# Reshaping a minibinder against a Leclercia head-tail joining protein

The starting design was a 91-residue minibinder that laid two helices against its target, a head-tail joining protein from Leclercia, or possibly one domain of it. All structures and binding outcomes described here were predicted by computation, not measured.

Target sequence: MRAFNTQCMDALINSFGEPLVLDNGSTITVIFEQSEIAIQTTEGLIQTTENYFTCRREQITYDDSFVLNNVQYEVYNIIDDLSGLCNVYYRGLNT

Starting design: SNYANVKIRFRGFSDEQLEVLRDLARLIARYGKLEIIIGEDYIVFRGRKKEARKAAKLAVEVFYSQLEDMVKNGELEPFNPKDLKITLEEQ

Predicted structure:
């Protein structure tokens, strides 16, 4: 796994990303993505889809939240692959 | 007609330099949602024309910056940029 310099990562995220306004008023650049995950159940392995976004690691924390399409979300997991970017998993509040 | 192959061809690059650039290009292709083809002295981004062009332009913009930083950090041998050539071709 290779780390790339800040200029490369900033240029990459800015080329393919879009703005997301956090509840604290800051704006970060993100790439919204999906992943397939496998869940072990008593009836076997099932696959489902999980939504996340990619952003620079320093732009996000576990305390961050945001509104998207009139739904309030909170961050519940951050997976850092040491590339300079991270995958940020979020869930809706008011379930 | 909305799809393109955008080729980046390298001349004068060492194998070590090319491995760095291949890794960076793979990352760019991932986030650009493009197919990537890697040859001995070239890389092709294949997919939607706008995104393939964007990926190639991005790659060229950042390739030298990455190699220069790695030289500064002692991770690569010094090189003269005048010895290196990149060309772009689209089909």
């Amino acid at each position: 796994m290779r780390a790339f310099n800040t200029q490369c990562m900033d240029a990459l995220i800015n080329s393919f990303g879009e703005p997301l306004v956090l509840d604290n008023g800051s704006t970060i650049t993100v790439i919204f993505e999906q992943s397939e995950i496998a869940i072990q159940t008593t009836e076997g392995l099932i696959q489902t889809t999980e939504n996340y976004f990619t952003c620079r690691r320093e732009q996000i924390t576990y305390d961050d939240s945001f509104v998207l399409n009139n739904v309030q979300y909170e961050v519940y997991n951050i997976i850092d692959d040491l590339s300079g970017l991270c995958n940020v998993y979020y869930r809706g509040l008011n379930t | 007609s909305n799809y393109a192959n955008v080729k980046i061809r390298f001349r004068g690059f060492s194998d070590e330099q090319l491995e760095v650039l291949r890794d960076l290009a793979r990352l760019i292709a991932r986030y650009g949602k493009l197919e990537i083809i890697i040859g001995e002295d070239y890389i092709v981004f294949r997919g939607r024309k706008k995104e393939a062009r964007k990926a190639a332009k991005l790659a060229v913009e950042v390739f030298y910056s990455q190699l220069e930083d790695m030289v500064k950090n002692g991770e690569l041998e010094p090189f003269n940029p005048k010895d290196l050539k990149i060309t772009l071709e689209e089909q």

On binder helix 1, V20 and D23 met target R2, while L24, L27 and I28 covered a nonpolar surface including target F4, L12 and F16. Binder Y31 reached the adjoining strands. On helix 2, K54, L58 and V62 lay along the target's helix, and S65, Q66 and D69 hydrogen-bonded to target N5.

Each mutant was built from and compared with the reference, the best design up to that point.

## 1. E19W+Q66R

Predicted affinity after E19W+Q66R was greatly reduced. Binder E19 had only grazed target R2, and tryptophan found no steady contact. Q66 had rested on target F4 and hydrogen-bonded to the N5 backbone; arginine bonded to the A3 backbone instead, and binder S65 also lost its bonds to N5. This disturbance was a plausible cause, though the pair did not isolate it. The starting design remained the reference.

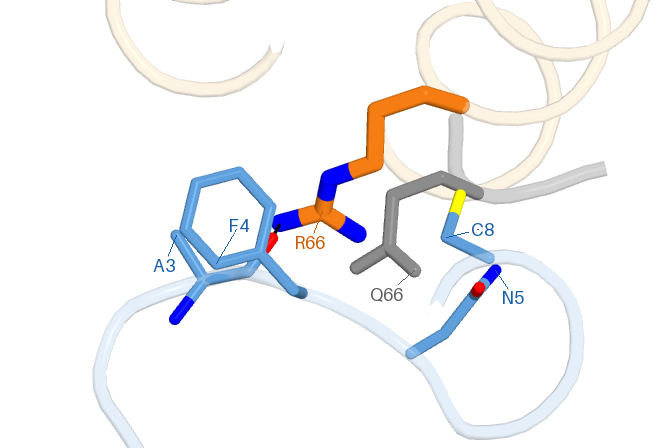
Q66R near target A3, F4, N5 and C8, with the old side chain gray, the new one orange and target residues blue. These views use one predicted model apiece and draw its polar contacts as dashes; some don't hold up in repeat predictions, and the text doesn't count them.

## 2. V62T+M70E

With V62T+M70E, the binder was predicted to grip the target more tightly than the reference did. On helix 2, threonine kept valine's contact with target C8. M70 had hardly reached target R2, whereas glutamate formed a salt bridge with it. Binder R30 also paired with target E33, and Q66 gained a bond to the target A3 backbone, although some helix 1 packing was lost. The charge pairing offered an explanation, but neither substitution could be credited alone. Both were carried forward in the new reference.

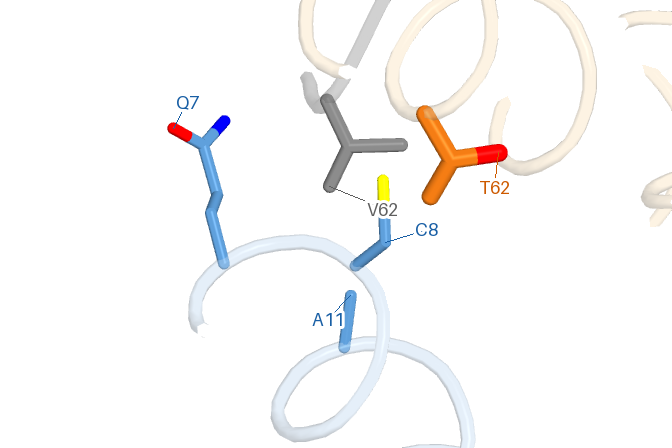
V62T beside target Q7, C8 and A11.

## 3. L27E

The L27E mutant was probably a much weaker binder than the reference. Leucine had lain against target F4; glutamate still did, and also reached target M1. Contact therefore survived, but a carboxylate now sat among nonpolar groups, where shedding its water was likely costly. L27 was retained.

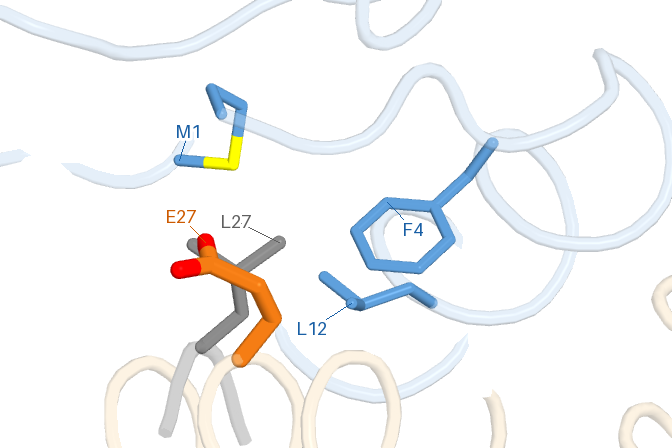
L27E with target M1, F4 and L12.

## 4. L58W+E70W

The computed effect of L58W+E70W on affinity was severely detrimental. Binder L58 had nestled against target A11, L12 and F16, and E70 had paired with target R2. The mutant could not be placed reliably on the target, so its contacts were unknown. Crowding at position 58 and loss of charge at 70 were both possible causes. Neither tryptophan was kept.

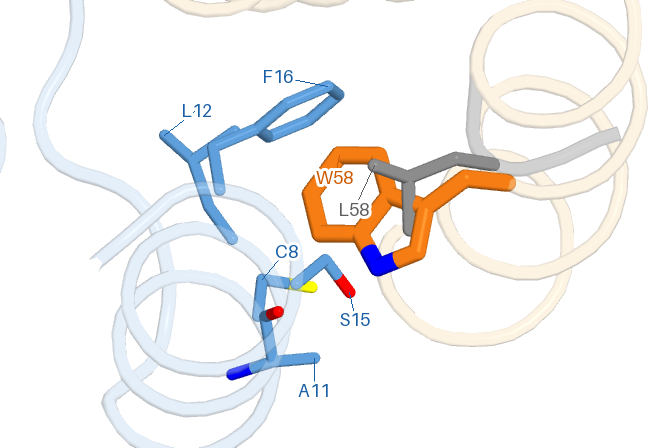
L58W with target C8, A11, L12, S15 and F16.

## 5. L58I+Q66F

Modelled affinity after L58I+Q66F fell sharply. Isoleucine, which branches closer to the backbone than leucine, kept target F16 but lost A11 and L12. Phenylalanine could not reproduce Q66's hydrogen bonds to the target A3 and N5 backbone, and binder S65 lost its bonds to target N5 and Q7. Both packing and polar contacts had suffered, and the reference stood.

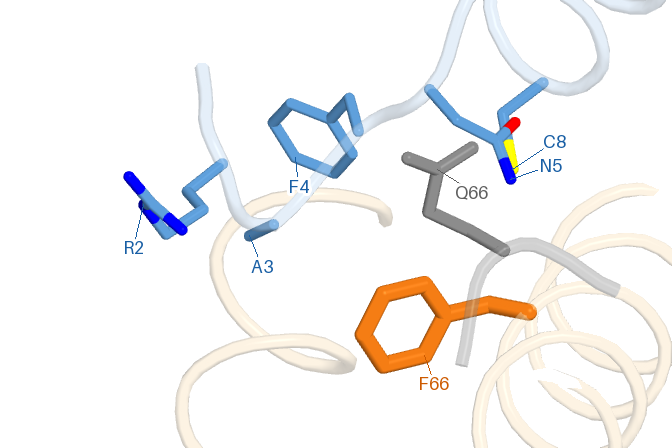
Q66F near target R2, A3, F4, N5 and C8.

## 6. Y31F

Once Y31F was made, the binder was expected to hold the target more tightly than the reference did. Phenylalanine preserved tyrosine's packing against target L12, F16, I31, E33 and T54 and added L85. Nearby, binder L27 regained target L12, and R30 hydrogen-bonded to target T54. The tyrosine hydroxyl had shown no hydrogen bond to the target, so removing it probably suited this largely nonpolar site. The mutant became the reference.

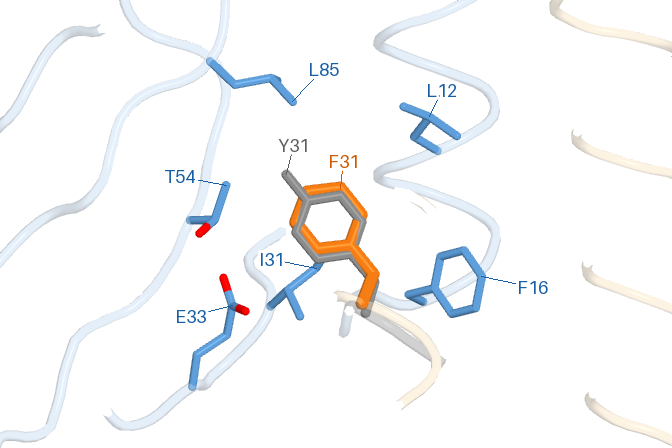
Y31F among target L12, F16, I31, E33, T54 and L85.

## 7. N2L

The N2L mutant was probably about as good a binder as the reference. Neither asparagine nor leucine at this binder loop position made steady contact with the target, so the added hydrophobicity had no evident partner. It was not adopted.

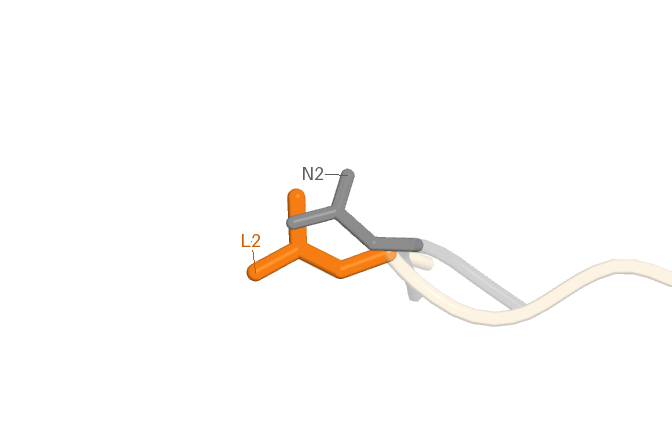
N2L, with no target residue close enough to be drawn.

## 8. L24N+R30Y

The predicted effect of L24N+R30Y on affinity was strongly detrimental. Asparagine still touched target F4, but offered a polar amide in place of leucine's hydrocarbon. Tyrosine exchanged R30's salt bridge to target E33 and hydrogen bond to T54 for a bond to target Y52. Binder K33 took up pairing with target E33, apparently without making up the loss. Either substitution could have been responsible, and both were dropped.

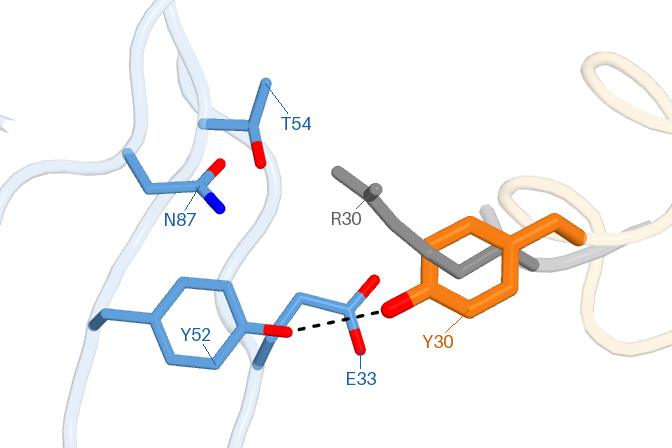
R30Y near target E33, Y52, T54 and N87.

## 9. G32A

Computed affinity after G32A was essentially unchanged. Glycine on binder helix 1 had only brushed target F16, whereas alanine's methyl group packed against it. The extra contact was evidently tolerated but brought no clear benefit, so G32 stayed.

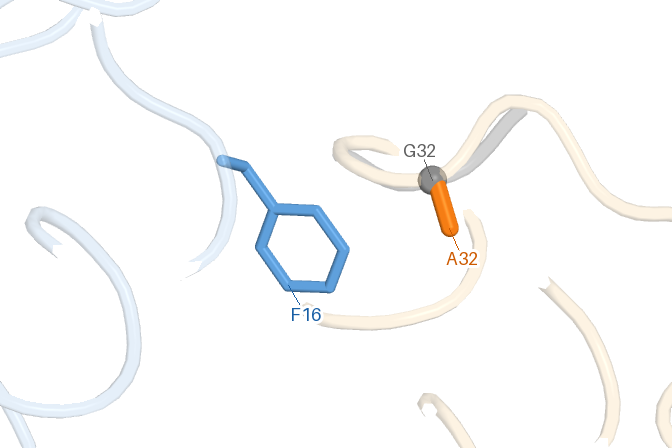
G32A beside target F16.

## 10. F31L+E70A

With F31L+E70A, the binder was predicted to grip far more loosely than the reference. Leucine kept target L12, F16, I31 and L85 but did not reach E33 and T54 as the ring had. Alanine abolished the salt bridge to target R2, and binder S65 and Q66 lost some hydrogen bonds. The cost could not be divided between the substitutions, and neither was kept.

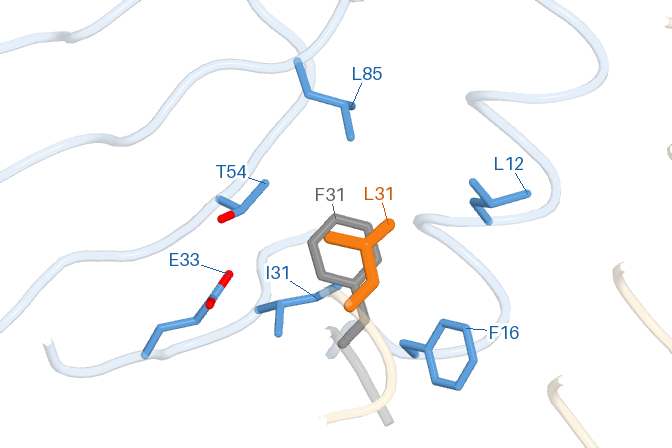
F31L among target L12, F16, I31, E33, T54 and L85.

## 11. L27W+D69Q

The L27W+D69Q mutant was probably a weaker binder than the reference. Tryptophan stayed on target F4 but traded L12 for S83 and L85. Glutamine still touched target N5 but lacked aspartate's hydrogen bond, and the binder S65 backbone lost its bond to N5 too. The larger ring's new contacts apparently did not offset these losses, and the reference was unchanged.

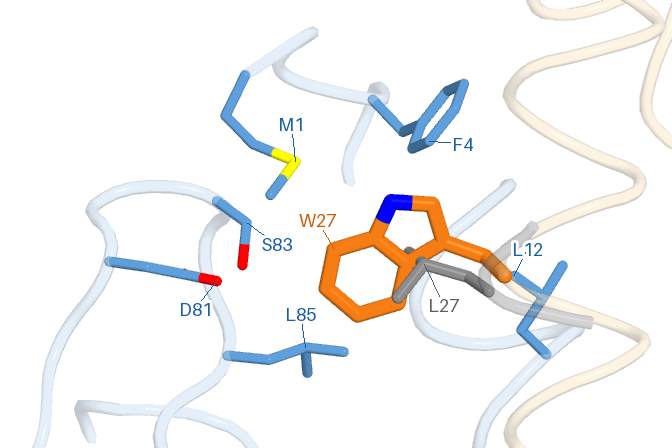
L27W with target M1, F4, L12, D81, S83 and L85.

## 12. I28M+K54Q

The expected effect of I28M+K54Q on affinity was heavily detrimental. Methionine touched target L12 and F16, as isoleucine had. Glutamine merely rested on target S15, giving up lysine's hydrogen bond to that residue's backbone and its packing on F16. Binder L58 also lost target L12. The contacts pointed toward position 54, although methionine's flexibility might also have mattered. Both substitutions were discarded.

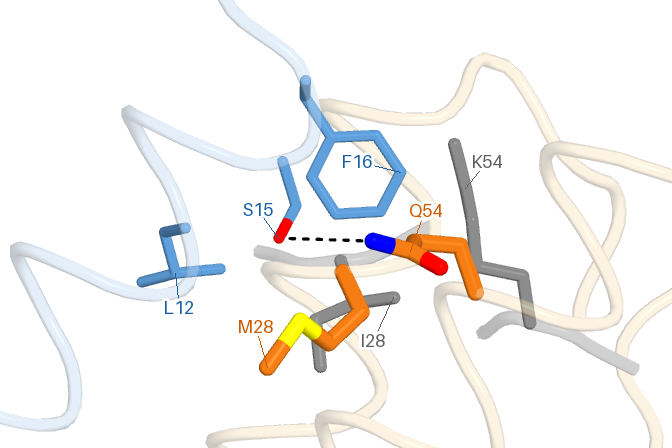
I28M+K54Q beside target L12, S15 and F16.

## 13. F13Y

Predicted affinity after F13Y stayed about the same. Neither ring made steady contact with the target from this binder loop, which probably explained why a hydroxyl mattered so little here compared with position 31. F13 was retained.

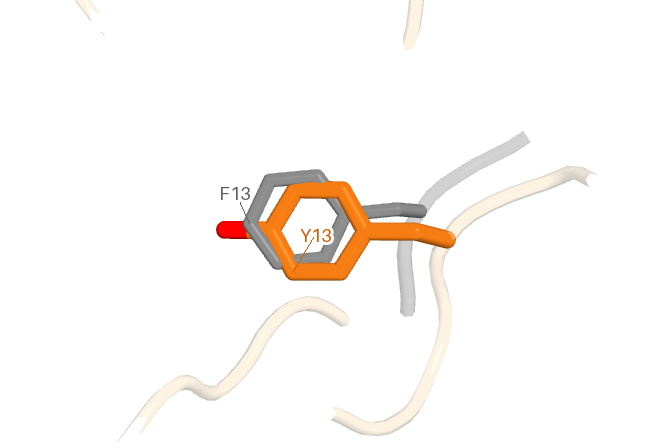
F13Y, with no target residue close enough to be drawn.

## 14. Q66R

Once Q66R was made on its own, the binder was expected to hold the target much more loosely than the reference did. Arginine touched target C8 but lost glutamine's packing on F4 and its bonds to the A3 and N5 backbone. Binder V20, K54 and L58 lost contacts as well. As mutants 1 and 5 had hinted, glutamine's length and amide seemed well matched to this target loop, and it stayed.

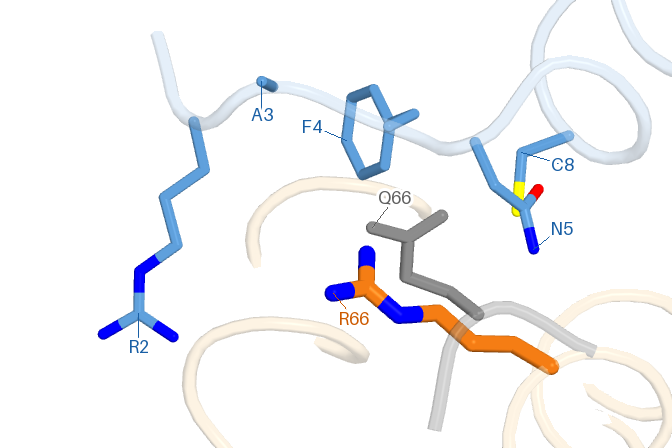
Q66R near target R2, A3, F4, N5 and C8.

## 15. T62W+E70Q

The T62W+E70Q mutant was probably a poorer binder than the reference. Tryptophan extended the contact at position 62 from target C8 to Q7 and A11, but binder S65 lost hydrogen bonds to target N5 and Q7. Glutamine reduced the salt bridge with target R2 to a hydrogen bond. Bulk may have displaced a polar neighbor, or the missing charge may have dominated. Neither substitution was kept.

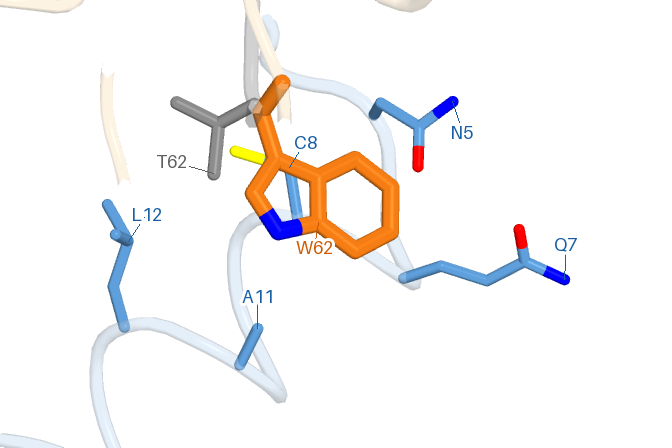
T62W with target N5, Q7, C8, A11 and L12.

## 16. R30D

The modelled effect of R30D on affinity was strongly detrimental. Arginine had paired with target E33 and hydrogen-bonded to T54; the short, acidic aspartate made no steady contact. Binder F31 also lost its packing on target E33. This single substitution suggested that arginine's reach and positive charge mattered, and R30 stayed.

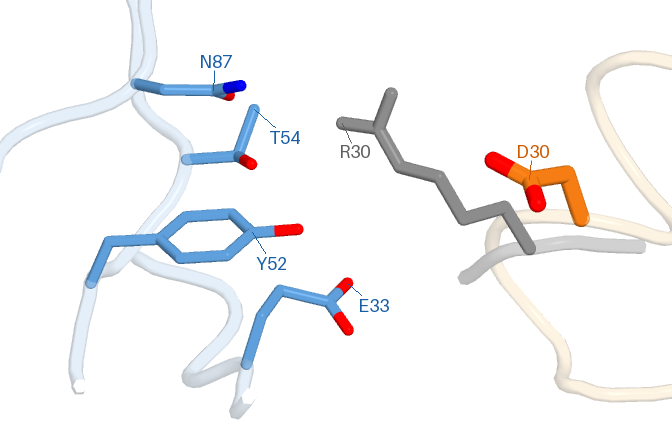
R30D near target E33, Y52, T54 and N87.

## 17. E19A

Computed affinity after E19A was practically unchanged. Glutamate and alanine alike only skimmed target R2 from binder helix 1. Unlike D23 and E70, this acid had formed no salt bridge, so there was presumably little to lose. The reference was kept.

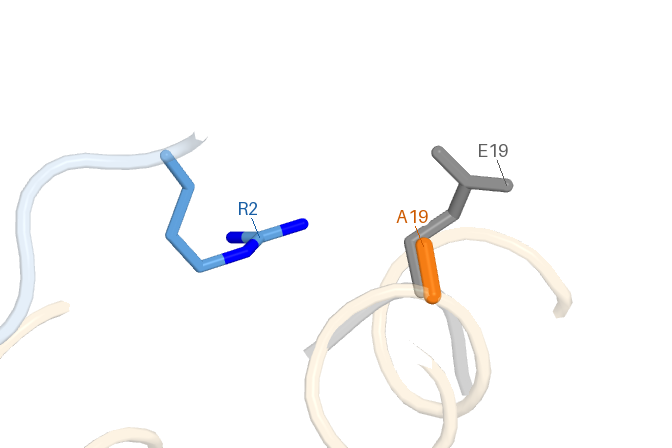
E19A near target R2.

## 18. R30E+D69E

With R30E+D69E, the binder was predicted to grip far more loosely than the reference. Glutamate at position 30 placed a negative charge close to target E33, replacing attraction with likely repulsion, in keeping with R30D. At position 69, the longer acid touched target N5 but lost the hydrogen bond, as glutamine had. Neither substitution was carried forward.

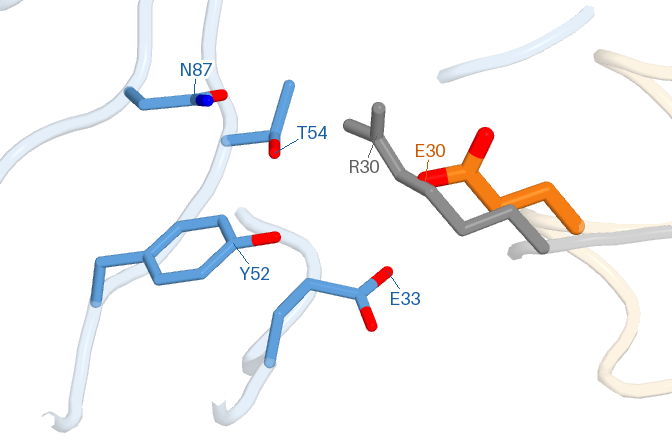
R30E near target E33, Y52, T54 and N87.

## The resulting design

The best design overall was mutant 6, carrying Y31F+V62T+M70E. It was predicted to bind far better than the starting design, and its interface was modelled with confidence.

Final design: SNYANVKIRFRGFSDEQLEVLRDLARLIARFGKLEIIIGEDYIVFRGRKKEARKAAKLAVETFYSQLEDEVKNGELEPFNPKDLKITLEEQ

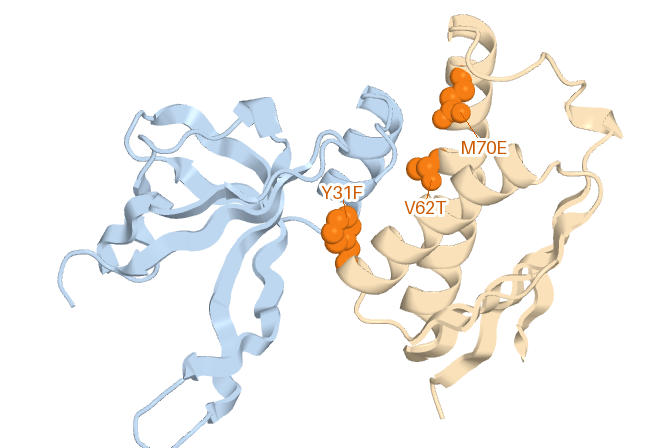
The whole final complex, with the target pale blue, the binder pale orange and side chains that differ from the start as orange spheres.

## What the predictions favored

At the center, the predictions favored a fitted nonpolar surface over target F4, L12 and F16, supplied by binder L24, L27, I28 and L58. Phenylalanine at binder position 31 extended this surface onto the target's strands and was preferred to tyrosine. Position 62, facing target C8, was compact in the best design.

At the edges, they favored complementary charges: binder D23 and E70 beside target R2, and R30 beside target E33. They also favored polar side chains of the right length, with binder S65, Q66 and D69 bonding to target A3, N5 and Q7, and K54 reaching the target S15 backbone.

The clearest things to avoid, each tested alone, were glutamate at binder position 27, aspartate at 30 and arginine at 66. Evidence from paired substitutions also argued, less firmly, against tryptophan at 27, 58 or 62, a smaller side chain at 31, a longer one at 69 and loss of the charge at 70. The substitutions tried alone at 2, 13, 19 and 32 made little predicted difference. Throughout, suitable shape, charge and hydrogen-bond geometry appeared to matter more than simply touching more of the target.